# Side-chain substitutions in a minibinder against a CheW-like domain

A protein surface that mixes nonpolar side chains with exposed backbone and charged groups sets a binder two competing tasks: to exclude water from the former without leaving the latter buried and unpaired. The site considered here, on a CheW-like domain-containing protein from Gammaproteobacteria, is of this kind. All structures and effects on binding described below are model predictions, and none has been tested in an assay.

Target sequence: MDLPMPADNVLQVMNKLHQCFVTGARPLPAQVDYAPRIPVICFSVLGHDWVVPLDEVAELIEIQDCTPLPGVKPWVVGVSNLRGKLLPVVDFAQFLGGQLAAVQRLQRIVVLDRQDTFVGLVVDTIKGMRQLSRDDFETDKGEVPLALRPFIEGFYRADDGGRVLQLGPDALVESHVFQDVALA

Starting binder, 72 residues: PSNREKLLRKVREVLEEAGVPPEEQEAYIRVVERQFFDPAYAGEGPDPADLTPEDIEEIVEFFRQLLRFRRR

Computed backbone of the complex, before any changes:
């Protein structure tokens, strides 16, 4: 299935593929000769390319009108009601020490529901879904900026020689820095 | 009492236990009112009359967890 990727419809396509994956729909027969590959969601924050495994994301949504919370860190945007459940929304760029660069219409929310933490992360853009080989995964974070290292599992080399960071959702939601100001 | 009254009372109890100043407590109450009882913001969530005791406790627990990291 070819994925037409107009910017406004990418979330619908990505969420449909996510549902196929979590319901056990079989995409394609695997070939034994290939290195193991994983489906990932690609996004951008702080001028970096990031990925997160598809099965570690609850859903992708458009920017929501949030109600601000008093008495929280500035990187907590507020809360939104997602189908009857309060979703705290976090500016992920600001949490990491920077700021979102994309115009708001292009920004998206990556929803995590893990380790008793339900949270939405605002990111600059969703770039799509890819299949990446675990053989290309590197765990030596010596070249990754120090501020980002606690929240990534490692990275992949891009074809252009750049790095694509793999978000560790459990590392993020279990970190004291995130929990101190994040809702559990 | 209505689900609205039950929810708001429990949220106020959590705010009081956390020592939240009265002015700030009202801001939290407005969050709940906006997100659950204002049709413009409730979206496709359940009708407020259909909230179960478990739903109410989940909402209250959200505020309990939020406020446990708040230090005076």
């Amino acid at each position: 299935m070819d994925l037409p990727m107009p910017a406004d419809n990418v979330l619908q396509v990505m969420n449909k593929l996510h549902q196929c994956f979590v319901t056990g729909a079989r995409p394609l027969p695997a070939q034994v000769d290939y290195a193991p590959r994983i489906p990932v969601i690609c996004f951008s924050v702080l001028g970096h390319d990031w990925v997160v495994p598809l099965d570690e994301v609850a859903e992708l949504i458009e920017i929501q009108d949030c109600t601000p919370l008093p008495g929280v860190k500035p990187w907590v945007v507020g809360v939104s009601n997602l189908r009857g459940k309060l979703l705290p929304v976090v500016d992920f760029a600001q949490f990491l020490g920077g700021q979102l660069a994309a115009v708001q219409r292009l920004q998206r929310i990556v929803v995590l529901d893990r380790q008793d933490t339900f949270v939405g992360l605002v990111v600059d853009t969703i770039k799509g879904m890819r299949q990446l080989s675990r053989d290309d995964f590197e765990t030596d974070k010596g070249e990754v900026p120090l501020a980002l290292r606690p929240f990534i599992e490692g990275f992949y080399r891009a074809d252009d020689g750049g790095r694509v960071l793999q978000l560790g959702p459990d590392a993020l939601v279990e970190s004291h820095v995130f929990q101190d100001v994040a809702l559990a | 009492p209505s689900n609205r009254e039950k929810l708001l009372r429990k949220v106020r109890e959590v705010l009081e236990e956390a020592g939240v100043p009265p002015e700030e407590q009202e801001a939290y109450i407005r969050v709940v009112e906006r997100q659950f009882f204002d049709p413009a913001y409730a979206g496709e969530g359940p009708d407020p009359a259909d909230l179960t005791p478990e739903d109410i406790e989940e909402i209250v627990e959200f505020f309990r967890q939020l406020l446990r990291f708040r230090r005076r």

Initially, the binder's second helix lies along target T67, L69 and P70 and reaches N81, while its third helix covers target V79, K85, L86 and P88. Each mutant is compared with the parent sequence, the best design up to that point. Mutations always refer to the binder.

## F36M

F36M is computed to be favorable and enters the parent sequence. In the second helix, F36 touches target G84 and L86, whereas methionine keeps only L86. Elsewhere, binder V31 reaches target V79 and binder R68 hydrogen-bonds to target Q179. The flexible side chain may let the helices settle more easily than the rigid ring does.

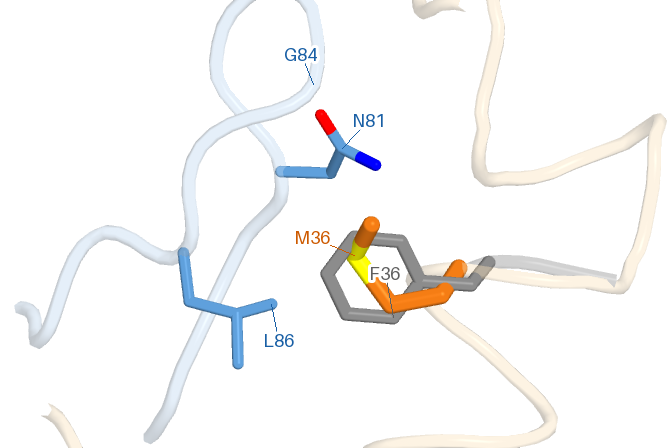
F36M beside target N81, G84 and L86, with the old side chain in gray, the new one in orange and target residues in blue. Here and below, any dashes link polar atoms that lie close in one sampled model; the text counts only contacts that most of the models share.

## Q35A + F62W + Q65R

Q35A + F62W + Q65R scores far above the parent sequence and replaces it. The binder shifts on the target. Alanine gives up the glutamine's side-chain hydrogen bonds, including one to target T67, but retains the backbone bond to N81. In the third helix, W62 lies against target K85 and F118, where phenylalanine met V79, L86 and P88. Position 65, formerly without a steady partner, forms a salt bridge with target D113. Aromatic packing and charge pairing are both plausible gains, but their contributions cannot be separated.

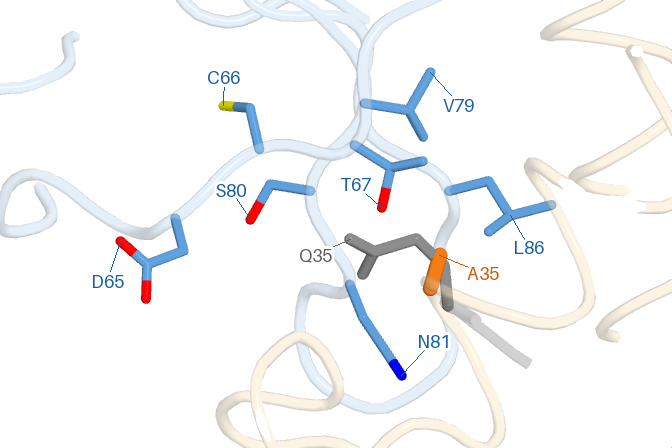
Q35A with target T67, V79, S80, N81 and L86.

## R65F + R70Q

R65F + R70Q is predicted to impair binding severely and is discarded. The model cannot place this mutant reliably, so only the old contacts are informative. Phenylalanine cannot reproduce the salt bridge from R65 to target D113. Glutamine shortens R70, a third-helix residue that lies across target L69, V72 and A182 and hydrogen-bonds to the G71 backbone. Either change could be responsible.

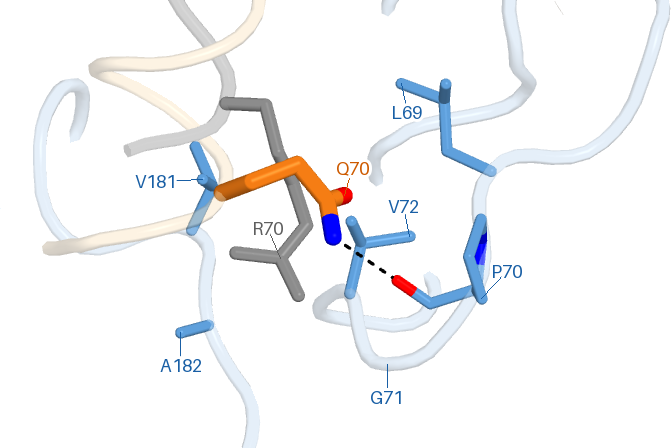
R70Q near target L69, G71, V72 and A182.

## W62L + R72D

W62L + R72D is far inferior by the score, and the parent sequence stands. Leucine still meets target K85 and F118, though it offers less surface than tryptophan. At the binder's C-terminus, R72 hydrogen-bonds to target T117 and rests against Q179, while aspartate finds no lasting partner. A negative charge may also be poorly suited to the neighborhood of target D116.

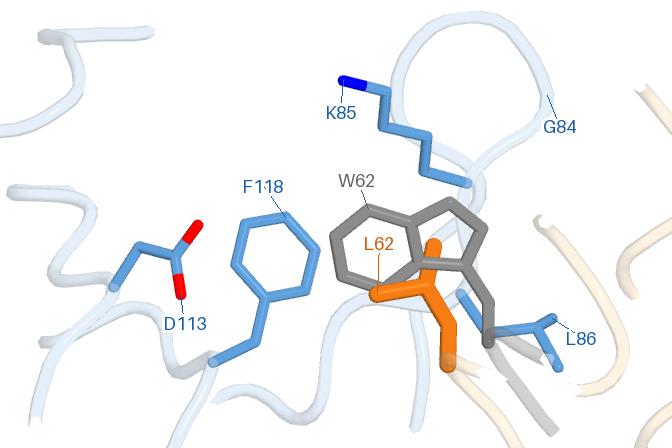
W62L with target K85, L86 and F118.

## A27L + R65P + L66I

A27L + R65P + L66I is expected to hurt greatly and is not kept. No dependable complex emerges. In the parent sequence, A27 only grazes target P70, R65 pairs with D113, and L66 sits against V79, L86 and P88. Proline removes the charge and probably distorts the third helix, just where the β-branched isoleucine alters the nonpolar fit.

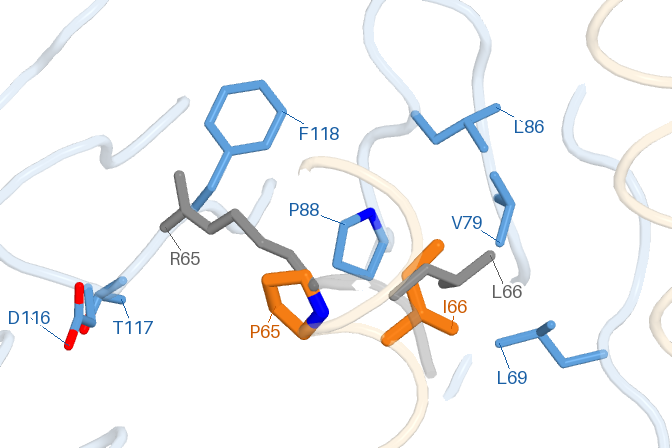
L66I and R65P near target V79, L86, P88 and D116.

## A35L

A35L scores below the parent sequence and is dropped. Leucine preserves the backbone bond to target N81 and adds side-chain contact with T67, V79, S80 and N81. However, binder V31 loses target L69 and V79, and binder M36 loses L86. Bulk here seems to hold the neighboring residues away from their nonpolar partners.

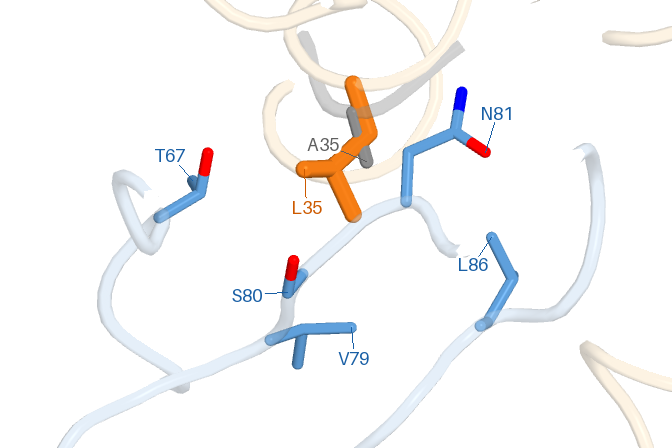
A35L among target T67, V79, S80 and N81.

## Y28W + M36N + W62R

Y28W + M36N + W62R is computed to be highly unfavorable, leaving the parent sequence unchanged. W28, in the second helix, touches target L69 as tyrosine did. N36 trades nonpolar contact with target L86 for a hydrogen bond to N81. R62 keeps target K85 and F118 and gains a salt bridge to D113, but brings its positive charge close to K85. Repulsion and poorer coverage of L86 may outweigh the new polar bonds.

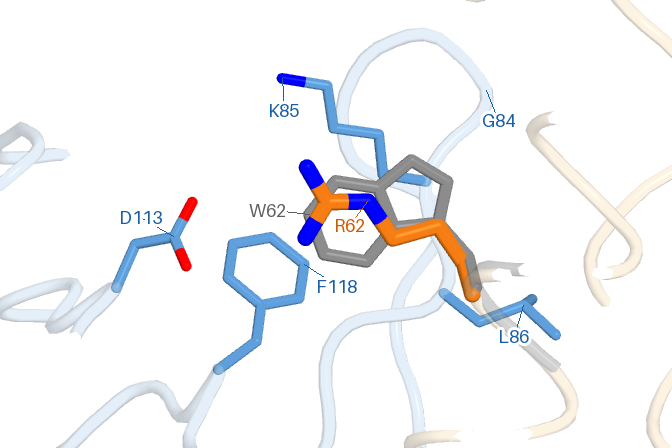
W62R with target K85, D113 and F118.

## R34P + G45A + R68Q

R34P + G45A + R68Q scores far below the parent sequence and is set aside. Its binding geometry is too uncertain to interpret. Proline replaces an arginine that leans on target T67 and is likely to disrupt the second helix. Glutamine removes the charge that pairs R68 with target D116, and alanine restricts a loop glycine that skims target N81, R83 and G84.

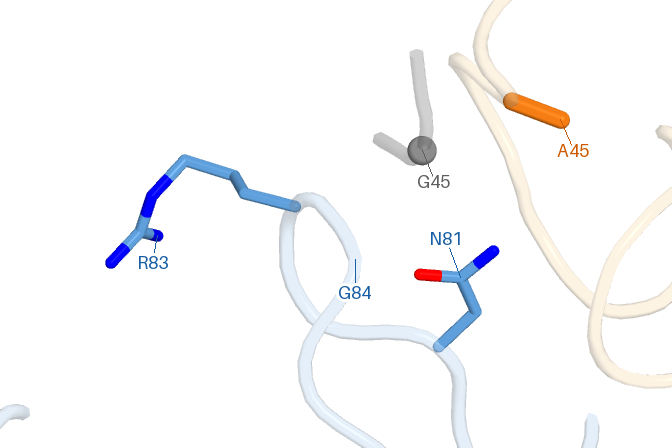
G45A near target N81, R83 and G84, with the mutant superimposed on the parent's pose.

## G45L

G45L is predicted to impair binding and is not retained. Leucine makes firmer contact with target N81 than glycine does, while binder F69, some distance away, loses target V119. The contacts offer no clear explanation, although the loop may need glycine's conformational freedom.

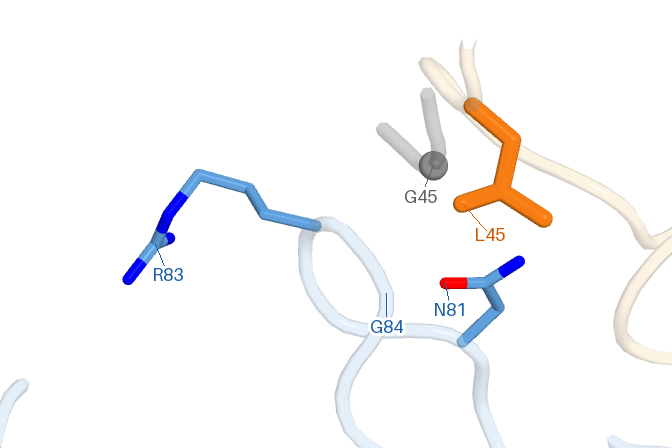
G45L beside target N81, R83 and G84.

## E44Q + F69Y

E44Q + F69Y is much inferior by the score and is rejected. Loop position 44 is peripheral with either residue. F69, late in the third helix, occupies a nonpolar patch formed by target P88, V119, F178 and V181. Tyrosine hydrogen-bonds to the F178 backbone and exchanges V119 for T117, while binder L66 loses target L86. Accommodating the hydroxyl may displace the ring and its helix.

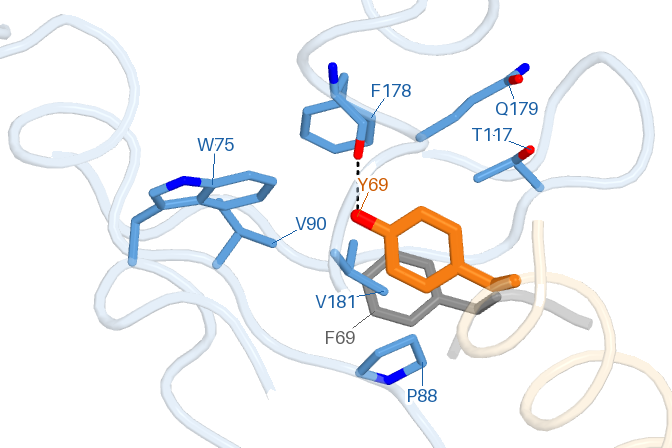
F69Y with target P88, T117, F178 and V181.

## Y41F + F69L

Y41F + F69L is expected to hurt substantially, so the parent sequence is kept. The prediction does not settle on a trustworthy arrangement. Y41, a loop residue lying against target D65 and C66, loses its hydroxyl, and position 69 loses its ring. Leucine may underfill the patch around target V119 and F178, but the two effects are not isolated.

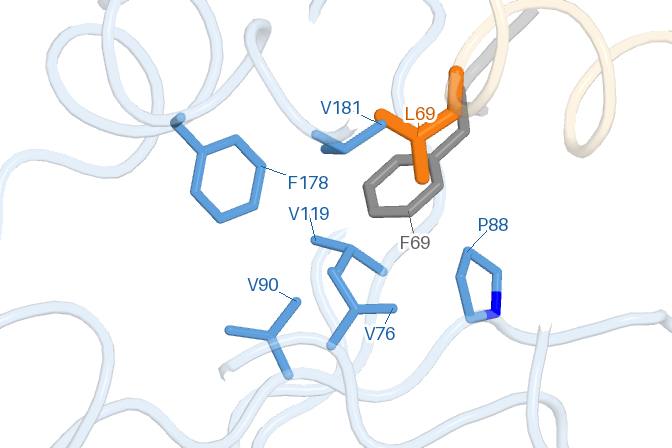
F69L near target P88, V119, F178 and V181.

## L66F

L66F is computed to be strongly unfavorable and is discarded. Leucine contacts target V79, L86 and P88, whereas the ring in this mutant lies toward L69 and V72. Binder V31 also loses target V79, and binder F63 loses L86. The larger side chain appears hard to accommodate without disturbing nearby packing.

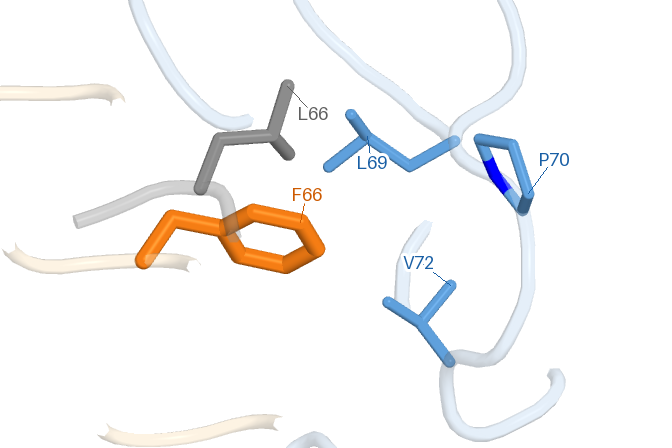
L66F with target L69, P70 and V72, with the previous binder superimposed on the new pose.

## Y28L

Y28L is superior by the score and becomes the parent sequence. Tyrosine touches target L69, while leucine rests on P70. Binder F69 exchanges target V119 for V76, and binder R70 loses its contacts with G71 and A182. A compact aliphatic residue may suit the proline ring better, though these mixed changes do not fully explain the gain.

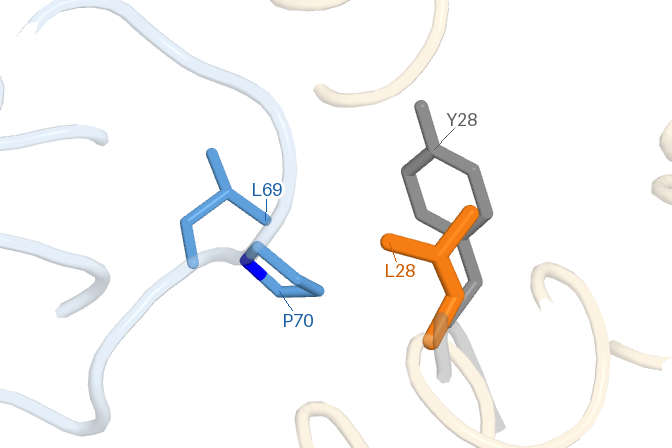
Y28L beside target L69 and P70.

## L51W + R70L

L51W + R70L is expected to help, and both mutations are carried forward. Loop position 51 has no persistent target contact before or after. L70 keeps target L69 but gives up the arginine's contact with V72 and its hydrogen bond, now to the P70 backbone. Binder A27 gains target P70, and binder F69 returns to V119. Leucine may better match this nonpolar edge, although an indirect effect of W51 remains possible.

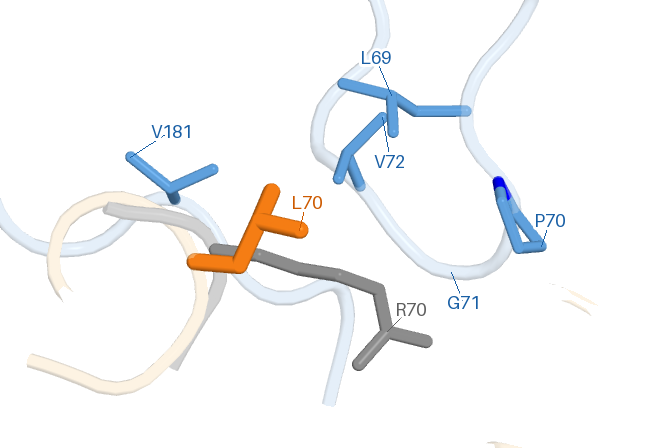
R70L near target L69, P70 and V72.

## R65M + L66F

R65M + L66F scores below the parent sequence and is not adopted. Methionine touches target D116 and F118 but cannot replace the arginine's salt bridges to D113 and D116. This time F66 retains target V79, L86 and P88 and adds L69, while binder L70 loses L69 and binder A27 loses P70. Both crowding and lost charge pairing may contribute.

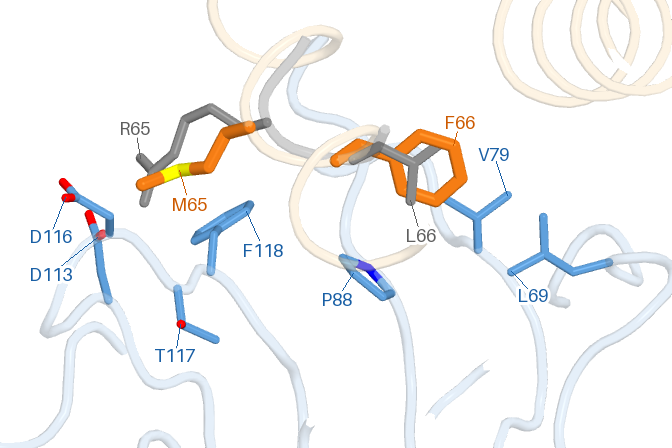
L66F and R65M with target L69, V79, P88, D113 and D116.

## The resulting design and the demands of the site

The best design carries Y28L + Q35A + F36M + L51W + F62W + Q65R + R70L. It scores far above the starting binder, and its interface is predicted with confidence.

Final sequence: PSNREKLLRKVREVLEEAGVPPEEQEALIRVVERAMFDPAYAGEGPDPADWTPEDIEEIVEWFRRLLRFLRR

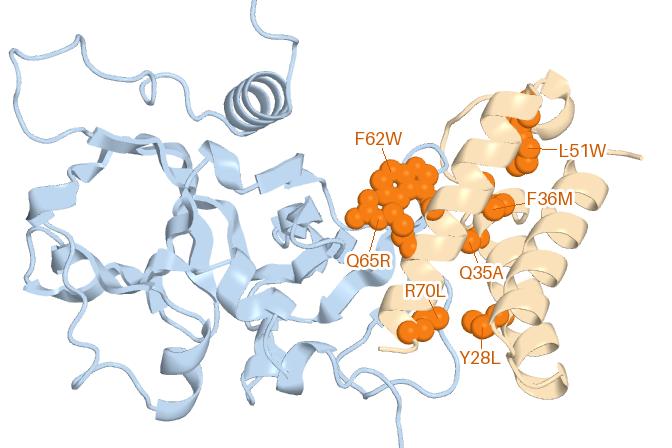
The final complex, with the target in pale blue, the binder in pale orange and side chains that differ from the start as orange spheres.

The predictions favor a closely fitted nonpolar center. Binder V31, M36, F63 and L66 cover target L69, V79 and L86, with methionine preferred to phenylalanine at 36 and leucine preferred to phenylalanine at 66. A small residue at 35 keeps its backbone bond to target N81 without crowding, and leucine is favored over tyrosine at 28.

Evidence from combined mutations is less direct. It supports tryptophan at 62 against target K85 and F118, phenylalanine at 69 against P88, V119, F178 and V181, and leucine at 70 beside L69. It also supports arginines at 65 and 68 facing target D113 and D116, and at 72 beside T117.

The predictions discourage extra bulk at binder positions 35, 45 and 66. More tentatively, they argue against proline in the contacting helices, positive charge beside target K85, and polar groups in place of nonpolar contacts. An added contact or hydrogen bond is not enough to improve predicted binding if the surrounding fit suffers.